# Varying an antibody against an actinomycete cold shock protein

The surface this antibody covers is a patch of beta strands bordered by loops and a short helical turn. It belongs to a CspA-family cold shock protein from Actinomycetes, and it mixes exposed hydrophobic side chains with charged ones, many of them acidic. All structures and binding effects described here are predicted by computation, not measured in a laboratory.

Target sequence: MEHIGEPGRPEWIAGRVRQWRGDEGWGVIDSEATPGGCWCHFSAIQAEGYRELRDGEVVEFSFEKVEQDGWPFRAIAVQRMGPDISPDRL

Starting antibody variable domains: VH: EVQLVQSGAEVKKPGASVKVSCKASGYDFALFTMHWVRQAPGQGLEWIGGILPLLGLLIYRRKFQGRVTMTADTSTSTVYMELSSLRSEDTAVYYCARRTEMGLLYWGQGTLVTVSS VL: DVQVTQSPSSLSASVGDRVTITCRSSQSLLSVTGDYRLSWYLHKPGKAPQLLIYEASNRYSGVPDRFSGSGSGTDFTLTISSLQPEDFATYYCMQDLVFPFTFGQGTKVEIK

The predicted pose of the binder on its target:
């Protein structure tokens, strides 16, 4: 087992949802690692409850370099970081 | 080689604040979330929260809301966690850890924070 | 939040014994890729936690083969097939399927 980690497993990286098209069940995630955009279907979303994203939401995701509907990357799994935003403590 | 090096031990009085640093090397600092986990004496591991350095975005456990602030300095590849209004139950070893697809794979060496009068 | 409950909280065993630690989550940890988002860690005093098992059953690089993970859904098991003196430690499971990440309360393994 000493050589293993995850040969060929895609890394989990951070990205930001550019646009989520809730009525169609897909959207695009932006990251420096996926220049041009990463297409994401709702079935890739790991969620407790309803599988959707929100515009501007930060996610962690894995992806593959496969063109989907004109987007150069396709998401494999997406985990939402939730709604908390770096709040100043009062 | 991924390395996370934390600042040294701190002794604080109740009501004070502490700021712990975690300097990262060996990977693209801005693209991966950094997480903080603590262990109080006689207790288990407790996840505190995480930060995405590039965007300054923060997610944290609700019990720490209002007392924890995490920041990142991309020029030094360093994440900071500040915990305010310290109580004796905040005495713990605080770890930074980088998440991978395997979970929390890379860990800092830990920083002991002691809160006592 | 997803609760993760670990048992036993402590145990004593002899070198060579088979040790079994269980971890139960309040909901399925199955991810969209078909893997379970559960990992196991070893923690010794004065040292950082060390990853042993990821995705419920995969041994991390360099982890001895006496460590194995199994389980599915909500029920998971870490097994040490032949306990060694260096295995004295506290063991934790953790779920990272959803935020907040949650750990089991830990299992302290003491060598007789």
């Amino acid at each position: 087992m000493e050589h293993i980690g995850e040969p060929g497993r895609p890394e989990w990286i951070a990205g930001r949802v550019r646009q989520w098209r809730g009525d169609e069940g897909w959207g695009v995630i932006d990251s420096e690692a996926t220049p041009g955009g990463c297409w994401c279907h709702f079935s890739a979303i790991q969620a407790e409850g309803y599988r959707e994203l929100r515009d501007g939401e930060v996610v962690e995701f894995s992806f593959e370099k496969v063109e989907q509907d004109g987007w150069p990357f396709r998401a494999i799994a997406v985990q939402r970081m939730g709604p908390d935003i770096s709040p100043d403590r009062l | 080689e991924v390395q996370l090096v934390q600042s040294g031990a701190e002794v604080k009085k109740p009501g004070a604040s502490v700021k712990v640093s975690c300097k990262a090397s060996g990977y693209d600092f801005a693209l991966f979330t950094m997480h903080w986990v603590r262990q109080a004496p006689g207790q288990g591991l407790e996840w505190i929260g995480g930060i995405l350095p590039l965007l300054g975005l923060l997610i944290y456990r609700r019990k720490f809301q209002g007392r924890v602030t995490m920041t990142a300095d991309t020029s030094t590849s360093t994440v900071y966690m500040e915990l305010s209004s310290l109580r004796s139950e905040d005495t713990a070893v605080y770890y930074c850890a980088r998440r991978t697809e395997m979970g929390l794979l890379y860990w800092g060496q830990g920083t002991l924070v002691t809160v006592s009068s | 939040d997803v609760q993760v409950t670990q048992s036993p909280s402590s145990l004593s065993a002899s070198v060579g014994d088979r040790v079994t630690i269980t971890c139960r989550s309040s909901q399925s940890l199955l991810s969209v890729t078909g893997d379970y988002r559960l990992s196991w860690y070893l923690h010794k005093p004065g040292k950082a936690p060390q990853l042993l098992i990821y995705e419920a059953s995969n041994r991390y690089s360099g982890v001895p083969d006496r460590f194995s993970g199994s389980g599915s859904g909500t029920d998971f098991t870490l097994t040490i097939s032949s306990l060694q003196p260096e295995d004295f430690a506290t063991y934790y499971c953790m779920q990272d399927l959803v935020f907040p990440f949650t750990f089991g309360q830990g299992t302290k393994v003491e060598i007789k």

Antibody residues carry the label HC (heavy chain) or LC (light chain), and unlabelled residues belong to the target. Numbering runs sequentially along each chain. Each design is made from the best design so far and compared with it, and its changes are carried forward only if it is favored.

## The loop around Trp12 and the strand at Glu60

The first design combines HC E101F with LC F99Y. HC Glu101, in the binding loop CDR-H3, lies against Trp12 and near the like-charged Glu6, while LC Phe99 rests on Met81.

Predicted binding is stronger, and both changes are kept. HC Phe101 contacts Arg9, Glu11 and Trp12, with a backbone hydrogen bond to Glu11. LC Tyr99 touches Gln79 and Met81 and hydrogen-bonds to Glu60. Relief of charge repulsion and the added hydroxyl may both help, but their shares cannot be separated.

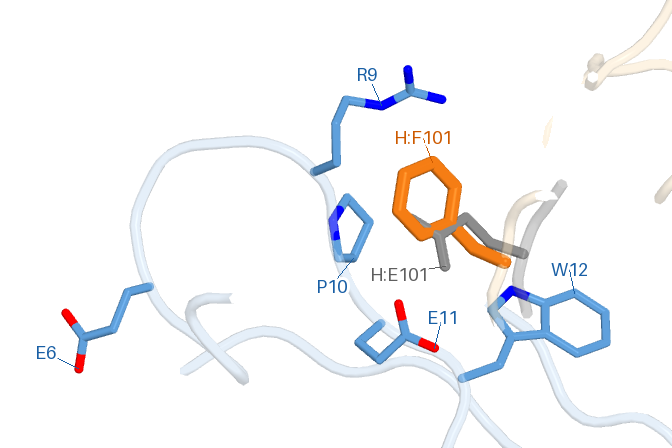
HC E101F beside Glu6, Arg9, Glu11 and Trp12, with the old side chain gray, the new one orange and target residues blue. Here and below, any dashes link polar atoms that lie close in one sampled model; the text follows the consensus of the predictions, so the two can differ.

## The patches around Val58 and Gln46

Next come HC L55F and LC V32T. HC Leu55 lies on the strand residues Arg16 and Val58. LC Val32 sits among Ala44, Gln46 and Ala77, with a backbone hydrogen bond to Gln46.

The calculation disfavors the pair. HC Phe55 adds contact with Gly15, while LC Thr32 hydrogen-bonds to the Ala44 backbone but loses Ala77 and the bond to Gln46. Threonine resembles valine in shape, so its polarity may be the problem in this partly nonpolar site.

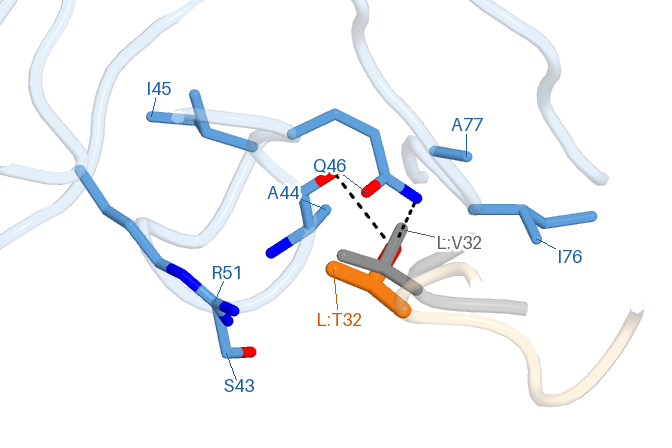
LC V32T with Ala44, Gln46, Ala77 and their neighbors.

Another design pairs HC L55G with LC S31R. The leucine covers Arg16 and Val58, whereas LC Ser31 only grazes Gln46.

This is a far poorer predicted binder. The antibody cannot be placed reliably on the target, so there are no new contacts to interpret. Glycine removes a hydrophobic side chain and may loosen CDR-H2, while arginine adds bulk and charge to CDR-L1; either could be responsible.

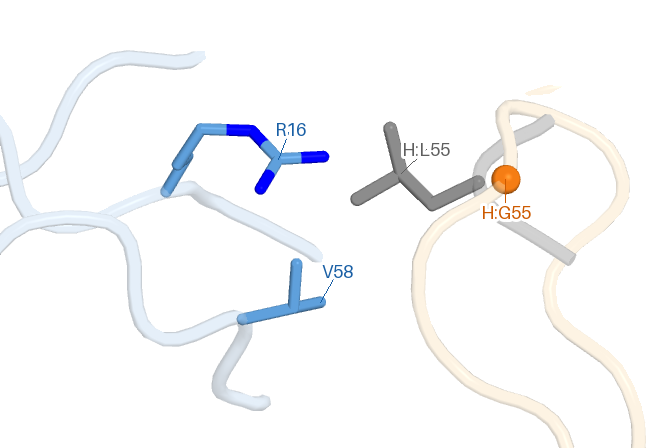
HC L55G beside Arg16 and Val58.

## The polar pair Glu60 and Gln79

HC R99K and HC T100V alter neighbors in CDR-H3. HC Arg99 lies against Glu60, forms a salt bridge with it and hydrogen-bonds to Gln79. HC Thr100 just brushes Glu11.

Predicted binding is much weaker, and no reliable arrangement of the complex emerges. Lysine keeps the charge but lacks arginine's broad, flat guanidinium group, which may be needed to engage Glu60 and Gln79 together. The valine could also disturb the loop.

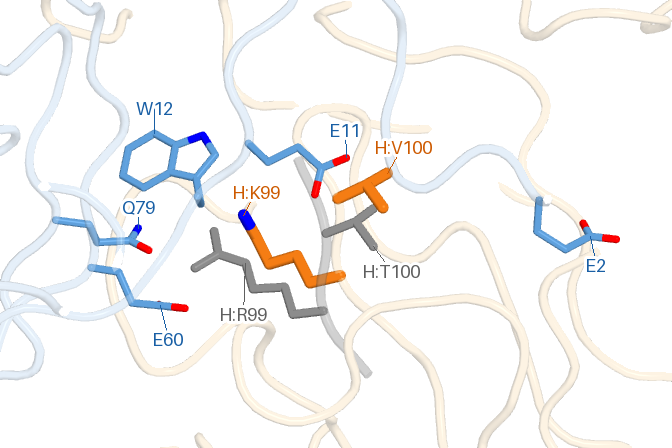
HC R99K and HC T100V with Glu11, Trp12, Glu60 and Gln79.

## The strands and loops beneath CDR-H2 and CDR-L3

HC L55F now appears with LC V98L. HC Leu55 contacts Arg16 and Val58, and LC Val98 scarcely reaches Gln79.

The calculation favors this combination, which becomes the best design so far. HC Phe55 spreads across Ala14, Gly15, Arg16 and Val58, and LC Leu98 reaches Gln46, Ala47 and Glu48. A flat ring plausibly suits the open surface left by alanine and glycine. However, the same phenylalanine was in a disfavored design with LC V32T, so the partner change matters and the longer leucine may supply much of the gain.

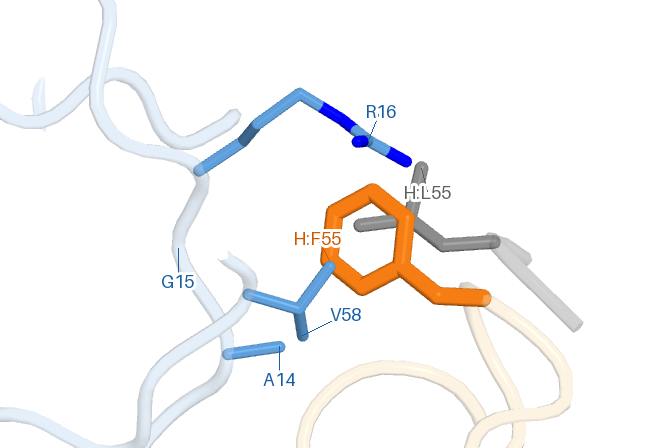
HC L55F with Ala14, Gly15, Arg16 and Val58.

HC L57K is made alone, replacing a leucine that touches Val58 and Met81.

The result is a better predicted binder, and the lysine is carried forward. HC Lys57 preserves those contacts and adds a hydrogen bond to the Gly82 backbone. Its hydrocarbon stem can stand in for leucine, while its positive tip probably suits a loop that offers backbone oxygens and the acidic Asp84.

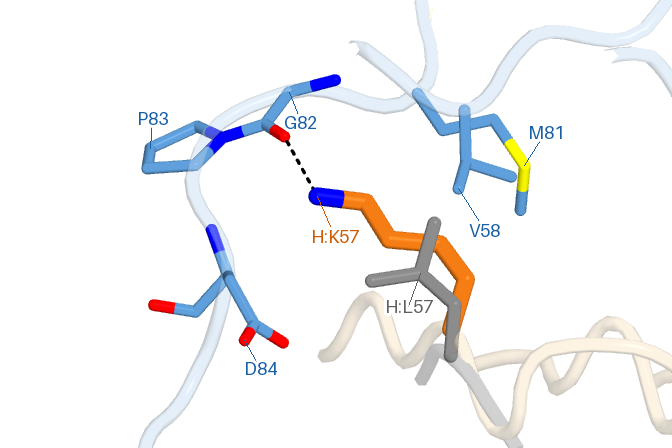
HC L57K beside Val58, Met81, Gly82 and Asp84.

## The rim near Ile4, Arg9 and Glu32

HC D28P and LC E55Q each remove a negative charge. HC Asp28 sits near the like-charged Glu32, whereas LC Glu55 forms a salt bridge with Arg9.

Predicted binding is about the same, so neither is kept. HC Pro28 touches Ile4, LC Gln55 has no stable contact, and several heavy-chain contacts shift. Relieved repulsion may offset the lost salt bridge, or both may matter little.

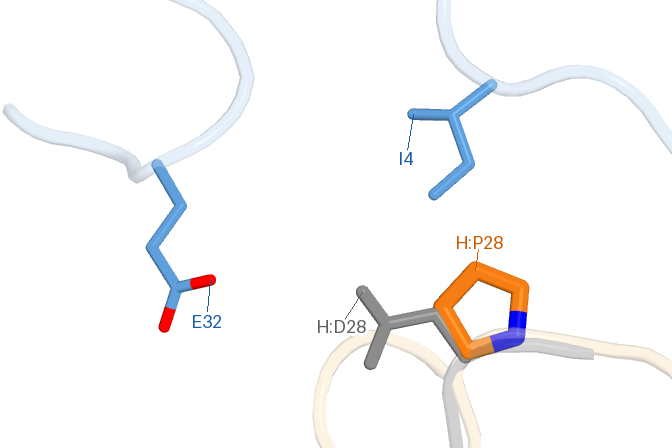
HC D28P with Ile4 and Glu32.

LC Y54F removes the hydroxyl from a framework tyrosine that has no lasting contact with the target.

The calculation shows no clear preference, and tyrosine stays. LC Phe54 makes no lasting contact either, which suggests that the hydroxyl contributes little to the interface.

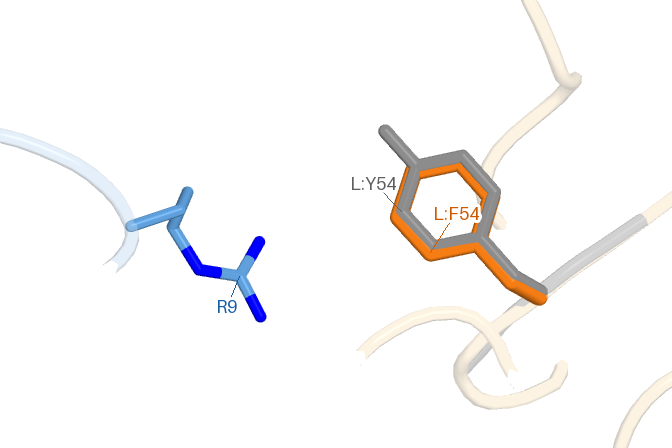
LC Y54F shown with Arg9.

## Around Met81, Gln79 and Gln46

HC T33S is paired with HC K57Y. HC Thr33 hydrogen-bonds to Glu60 and lies against it and Met81. HC Lys57 touches Val58 and Met81 and bonds to the Gly82 backbone.

Predicted binding is weaker. HC Ser33 keeps the hydrogen bond but loses the packing, and HC Phe32 loses contact with Trp12. HC Tyr57 reproduces the lysine's contacts and also touches Asp84 and bonds to its backbone. Extra contacts therefore do not guarantee a gain; the missing positive charge or the missing threonine methyl may outweigh them.

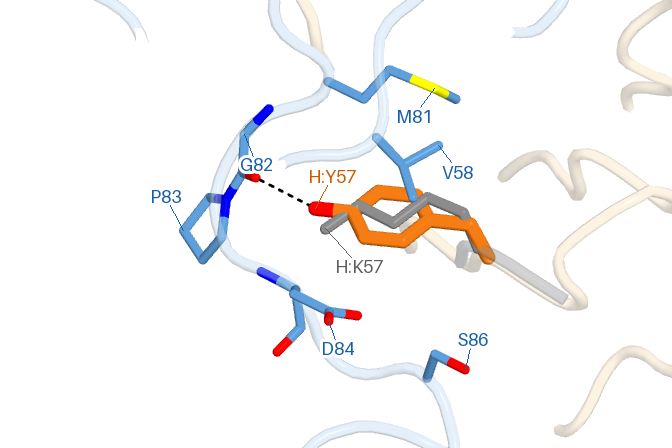
HC K57Y with Val58, Met81, Gly82 and Asp84.

LC L97T replaces a CDR-L3 leucine that rests on Gln46 and makes a backbone hydrogen bond to Gln79.

Predicted binding is essentially unchanged, and leucine remains. LC Thr97 preserves both interactions. A bond made by the backbone needs no particular side chain, which probably explains the tolerance.

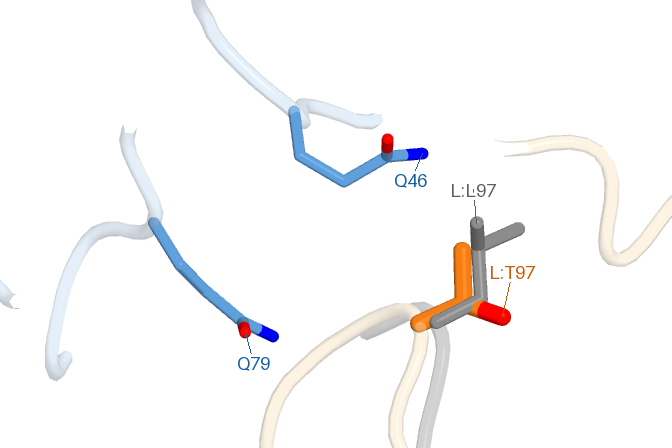
LC L97T beside Gln46 and Gln79.

## The edges at Ile4, Ile76 and Ala77

The next design has HC R98I and LC V32I. HC Arg98 only skims Ile4 and Glu11, while LC Val32 nestles among Ala44, Gln46 and Ala77.

It is a poorer predicted binder. LC Ile32 retains the valine's contacts, and HC Ile98 still skims Ile4. Other heavy-chain residues gain contacts with Ile4 and Ile13, but HC Phe32 leaves Trp12 and HC Phe101 loses its bond to Glu11. The arginine may help shape CDR-H3, although crowding by LC Ile32 is also possible.

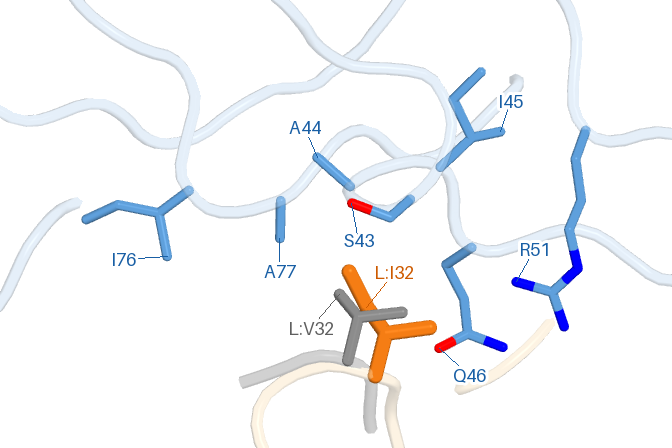
LC V32I with Ala44, Gln46, Ile76 and Ala77.

HC Y27M and LC T33F follow. HC Tyr27 has no persistent target contact, and LC Thr33 touches Ile76.

This design is disfavored by the calculation. HC Met27 also makes no persistent contact and LC Phe33 still touches Ile76, so the contacts do not explain the result.

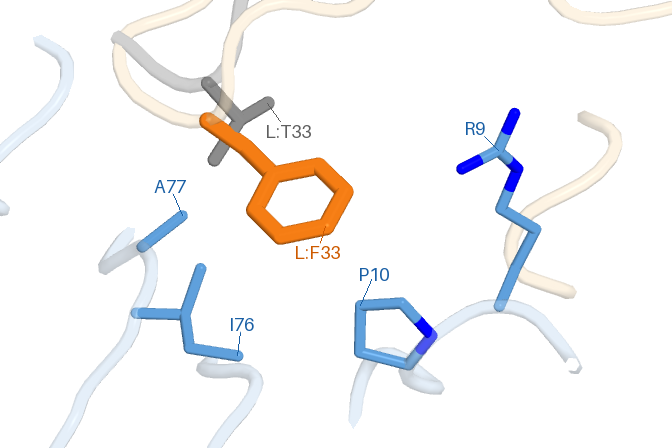
LC T33F with Arg9, Pro10, Ile76 and Ala77.

## Across the heavy-chain footprint

HC L52H and HC F55M both lie in CDR-H2. HC Leu52 contacts Ala14 and Met81, and HC Phe55 covers Ala14 through Arg16 as well as Val58.

Predicted binding weakens. HC His52 adds Val58, but HC Met55 gives up Ala14 and Gly15, and neighboring HC Leu54 also loses Ala14. Thinner coverage of the strand, or a polar histidine in hydrophobic surroundings, could account for this.

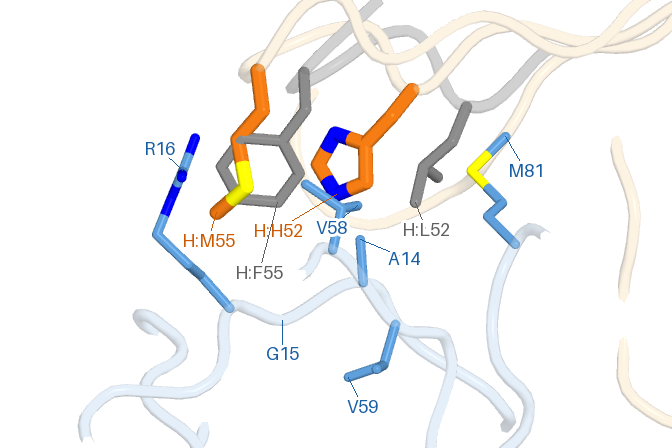
HC L52H and HC F55M with Ala14, Gly15, Arg16, Val58 and Met81.

HC K57A comes with HC F101L. In the best design so far, HC Lys57 spans Val58, Met81 and Gly82, while HC Phe101 lies on Arg9 and makes a backbone hydrogen bond to Glu11.

The calculation disfavors these changes. HC Ala57 keeps the hydrophobic contacts but loses the Gly82 bond. HC Leu101 shifts from Arg9 to Pro10, Glu11 and Trp12, retaining its backbone bond, and LC Asp96 loses a backbone bond to Gln79. The cost may lie in removing the lysine's amine, a ring suited to lying against arginine, or both.

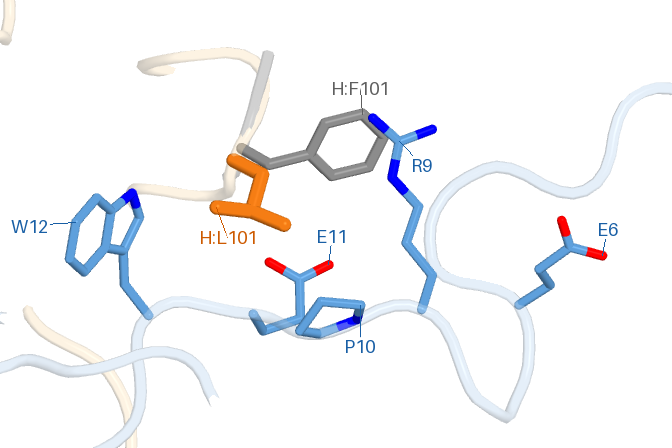
HC F101L beside Arg9, Pro10, Glu11 and Trp12.

HC K57N and HC F101M replace the same lysine beside Gly82 and the same ring on Arg9.

This too is a poorer predicted binder. HC Asn57 touches only Val58. HC Met101 contacts Pro10, Glu11, Trp12 and Ser62 without the Arg9 contact or the Glu11 bond, and LC Asp96 again loses its bond to Gln79. Asparagine may be too short to replace lysine, and flexible methionine may be an inadequate substitute for a ring.

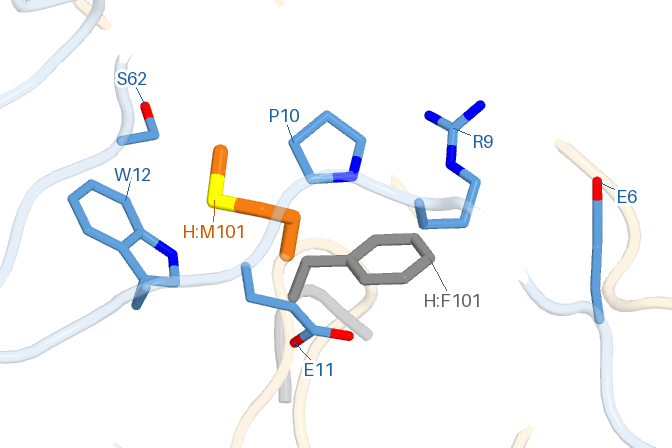
HC F101M with Arg9, Pro10, Glu11, Trp12 and Ser62.

HC K57E and HC R98M replace the lysine that bonds to Gly82 and the arginine that lightly touches Ile4 and Glu11.

Predicted binding is weaker. HC Glu57 retains Val58 and Met81 but not the Gly82 bond, and HC Met98 settles against Ile4. HC Phe32 loses Trp12, while HC Leu54 and HC Phe55 lose Ala14. Both changes make the antibody more negative, which is probably unhelpful against this acidic surface.

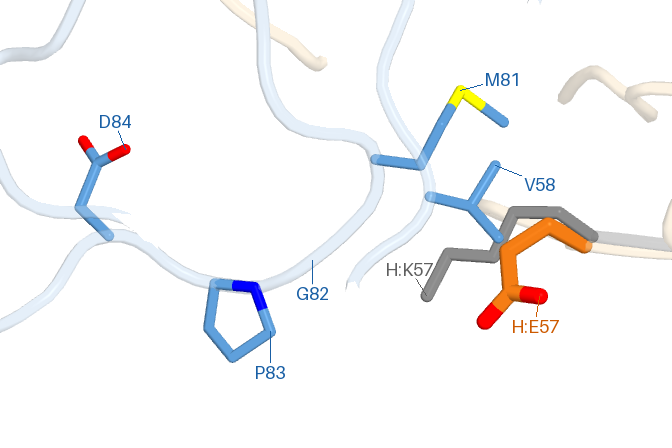
HC K57E beside Val58, Met81, Gly82 and Asp84.

HC T33N changes only the threonine that hydrogen-bonds to Glu60 and lies against it and Met81.

Predicted binding stays about level, and threonine is retained. HC Asn33 still touches Glu60 but loses the hydrogen bond and Met81. Those interactions seem dispensable, perhaps because HC Arg99 and LC Tyr99 also engage Glu60.

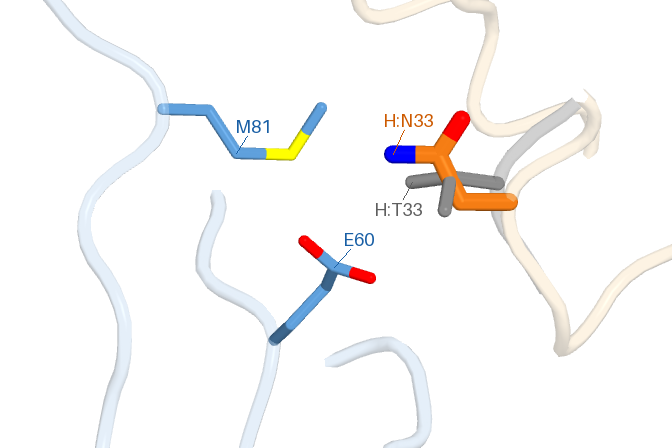
HC T33N with Glu60 and Met81.

## The interface as a whole

The best design overall carries HC L55F, L57K and E101F together with LC V98L and F99Y. It is a far better predicted binder than the starting antibody, and its interface is modelled with confidence.

Final sequence: VH: EVQLVQSGAEVKKPGASVKVSCKASGYDFALFTMHWVRQAPGQGLEWIGGILPLFGKLIYRRKFQGRVTMTADTSTSTVYMELSSLRSEDTAVYYCARRTFMGLLYWGQGTLVTVSS VL: DVQVTQSPSSLSASVGDRVTITCRSSQSLLSVTGDYRLSWYLHKPGKAPQLLIYEASNRYSGVPDRFSGSGSGTDFTLTISSLQPEDFATYYCMQDLLYPFTFGQGTKVEIK

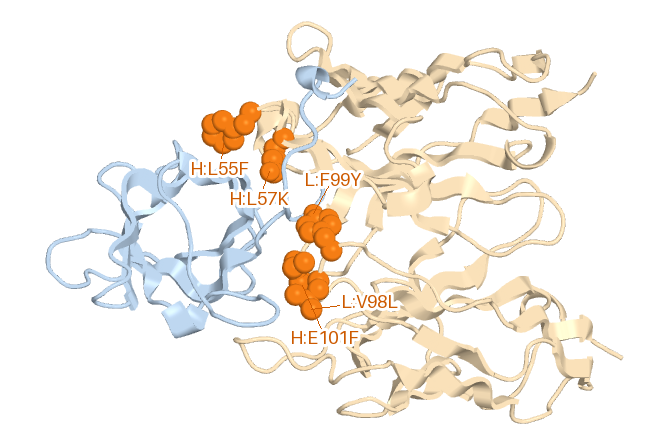
The final complex, with the target pale blue, the antibody pale orange and the side chains that differ from the start as orange spheres.

The predictions favor hydrophobic cover over the strand surface at Ala14, Gly15 and Val58 and over nearby Met81, supplied by HC Leu52 and HC Phe55. Beside them, lysine at HC 57 combines packing with a positive tip that reaches Gly82, and it is the only favored change tested alone. At Glu60 and Gln79, the preferred partners are HC Arg99 and LC Tyr99. Toward the edges, the calculations favor an aromatic ring at HC 101 against Arg9, and nonpolar LC Val32 and LC Leu98 around Gln46.

The modest changes LC Y54F, LC L97T and HC T33N make little predicted difference. The evidence on what to avoid comes from paired changes and is less specific. It argues against acidic residues at HC 57 or HC 101, stripping the side chain from HC 55, a polar residue at LC 32, and replacing the CDR-H3 arginines, even when lysine preserves the charge at HC 99.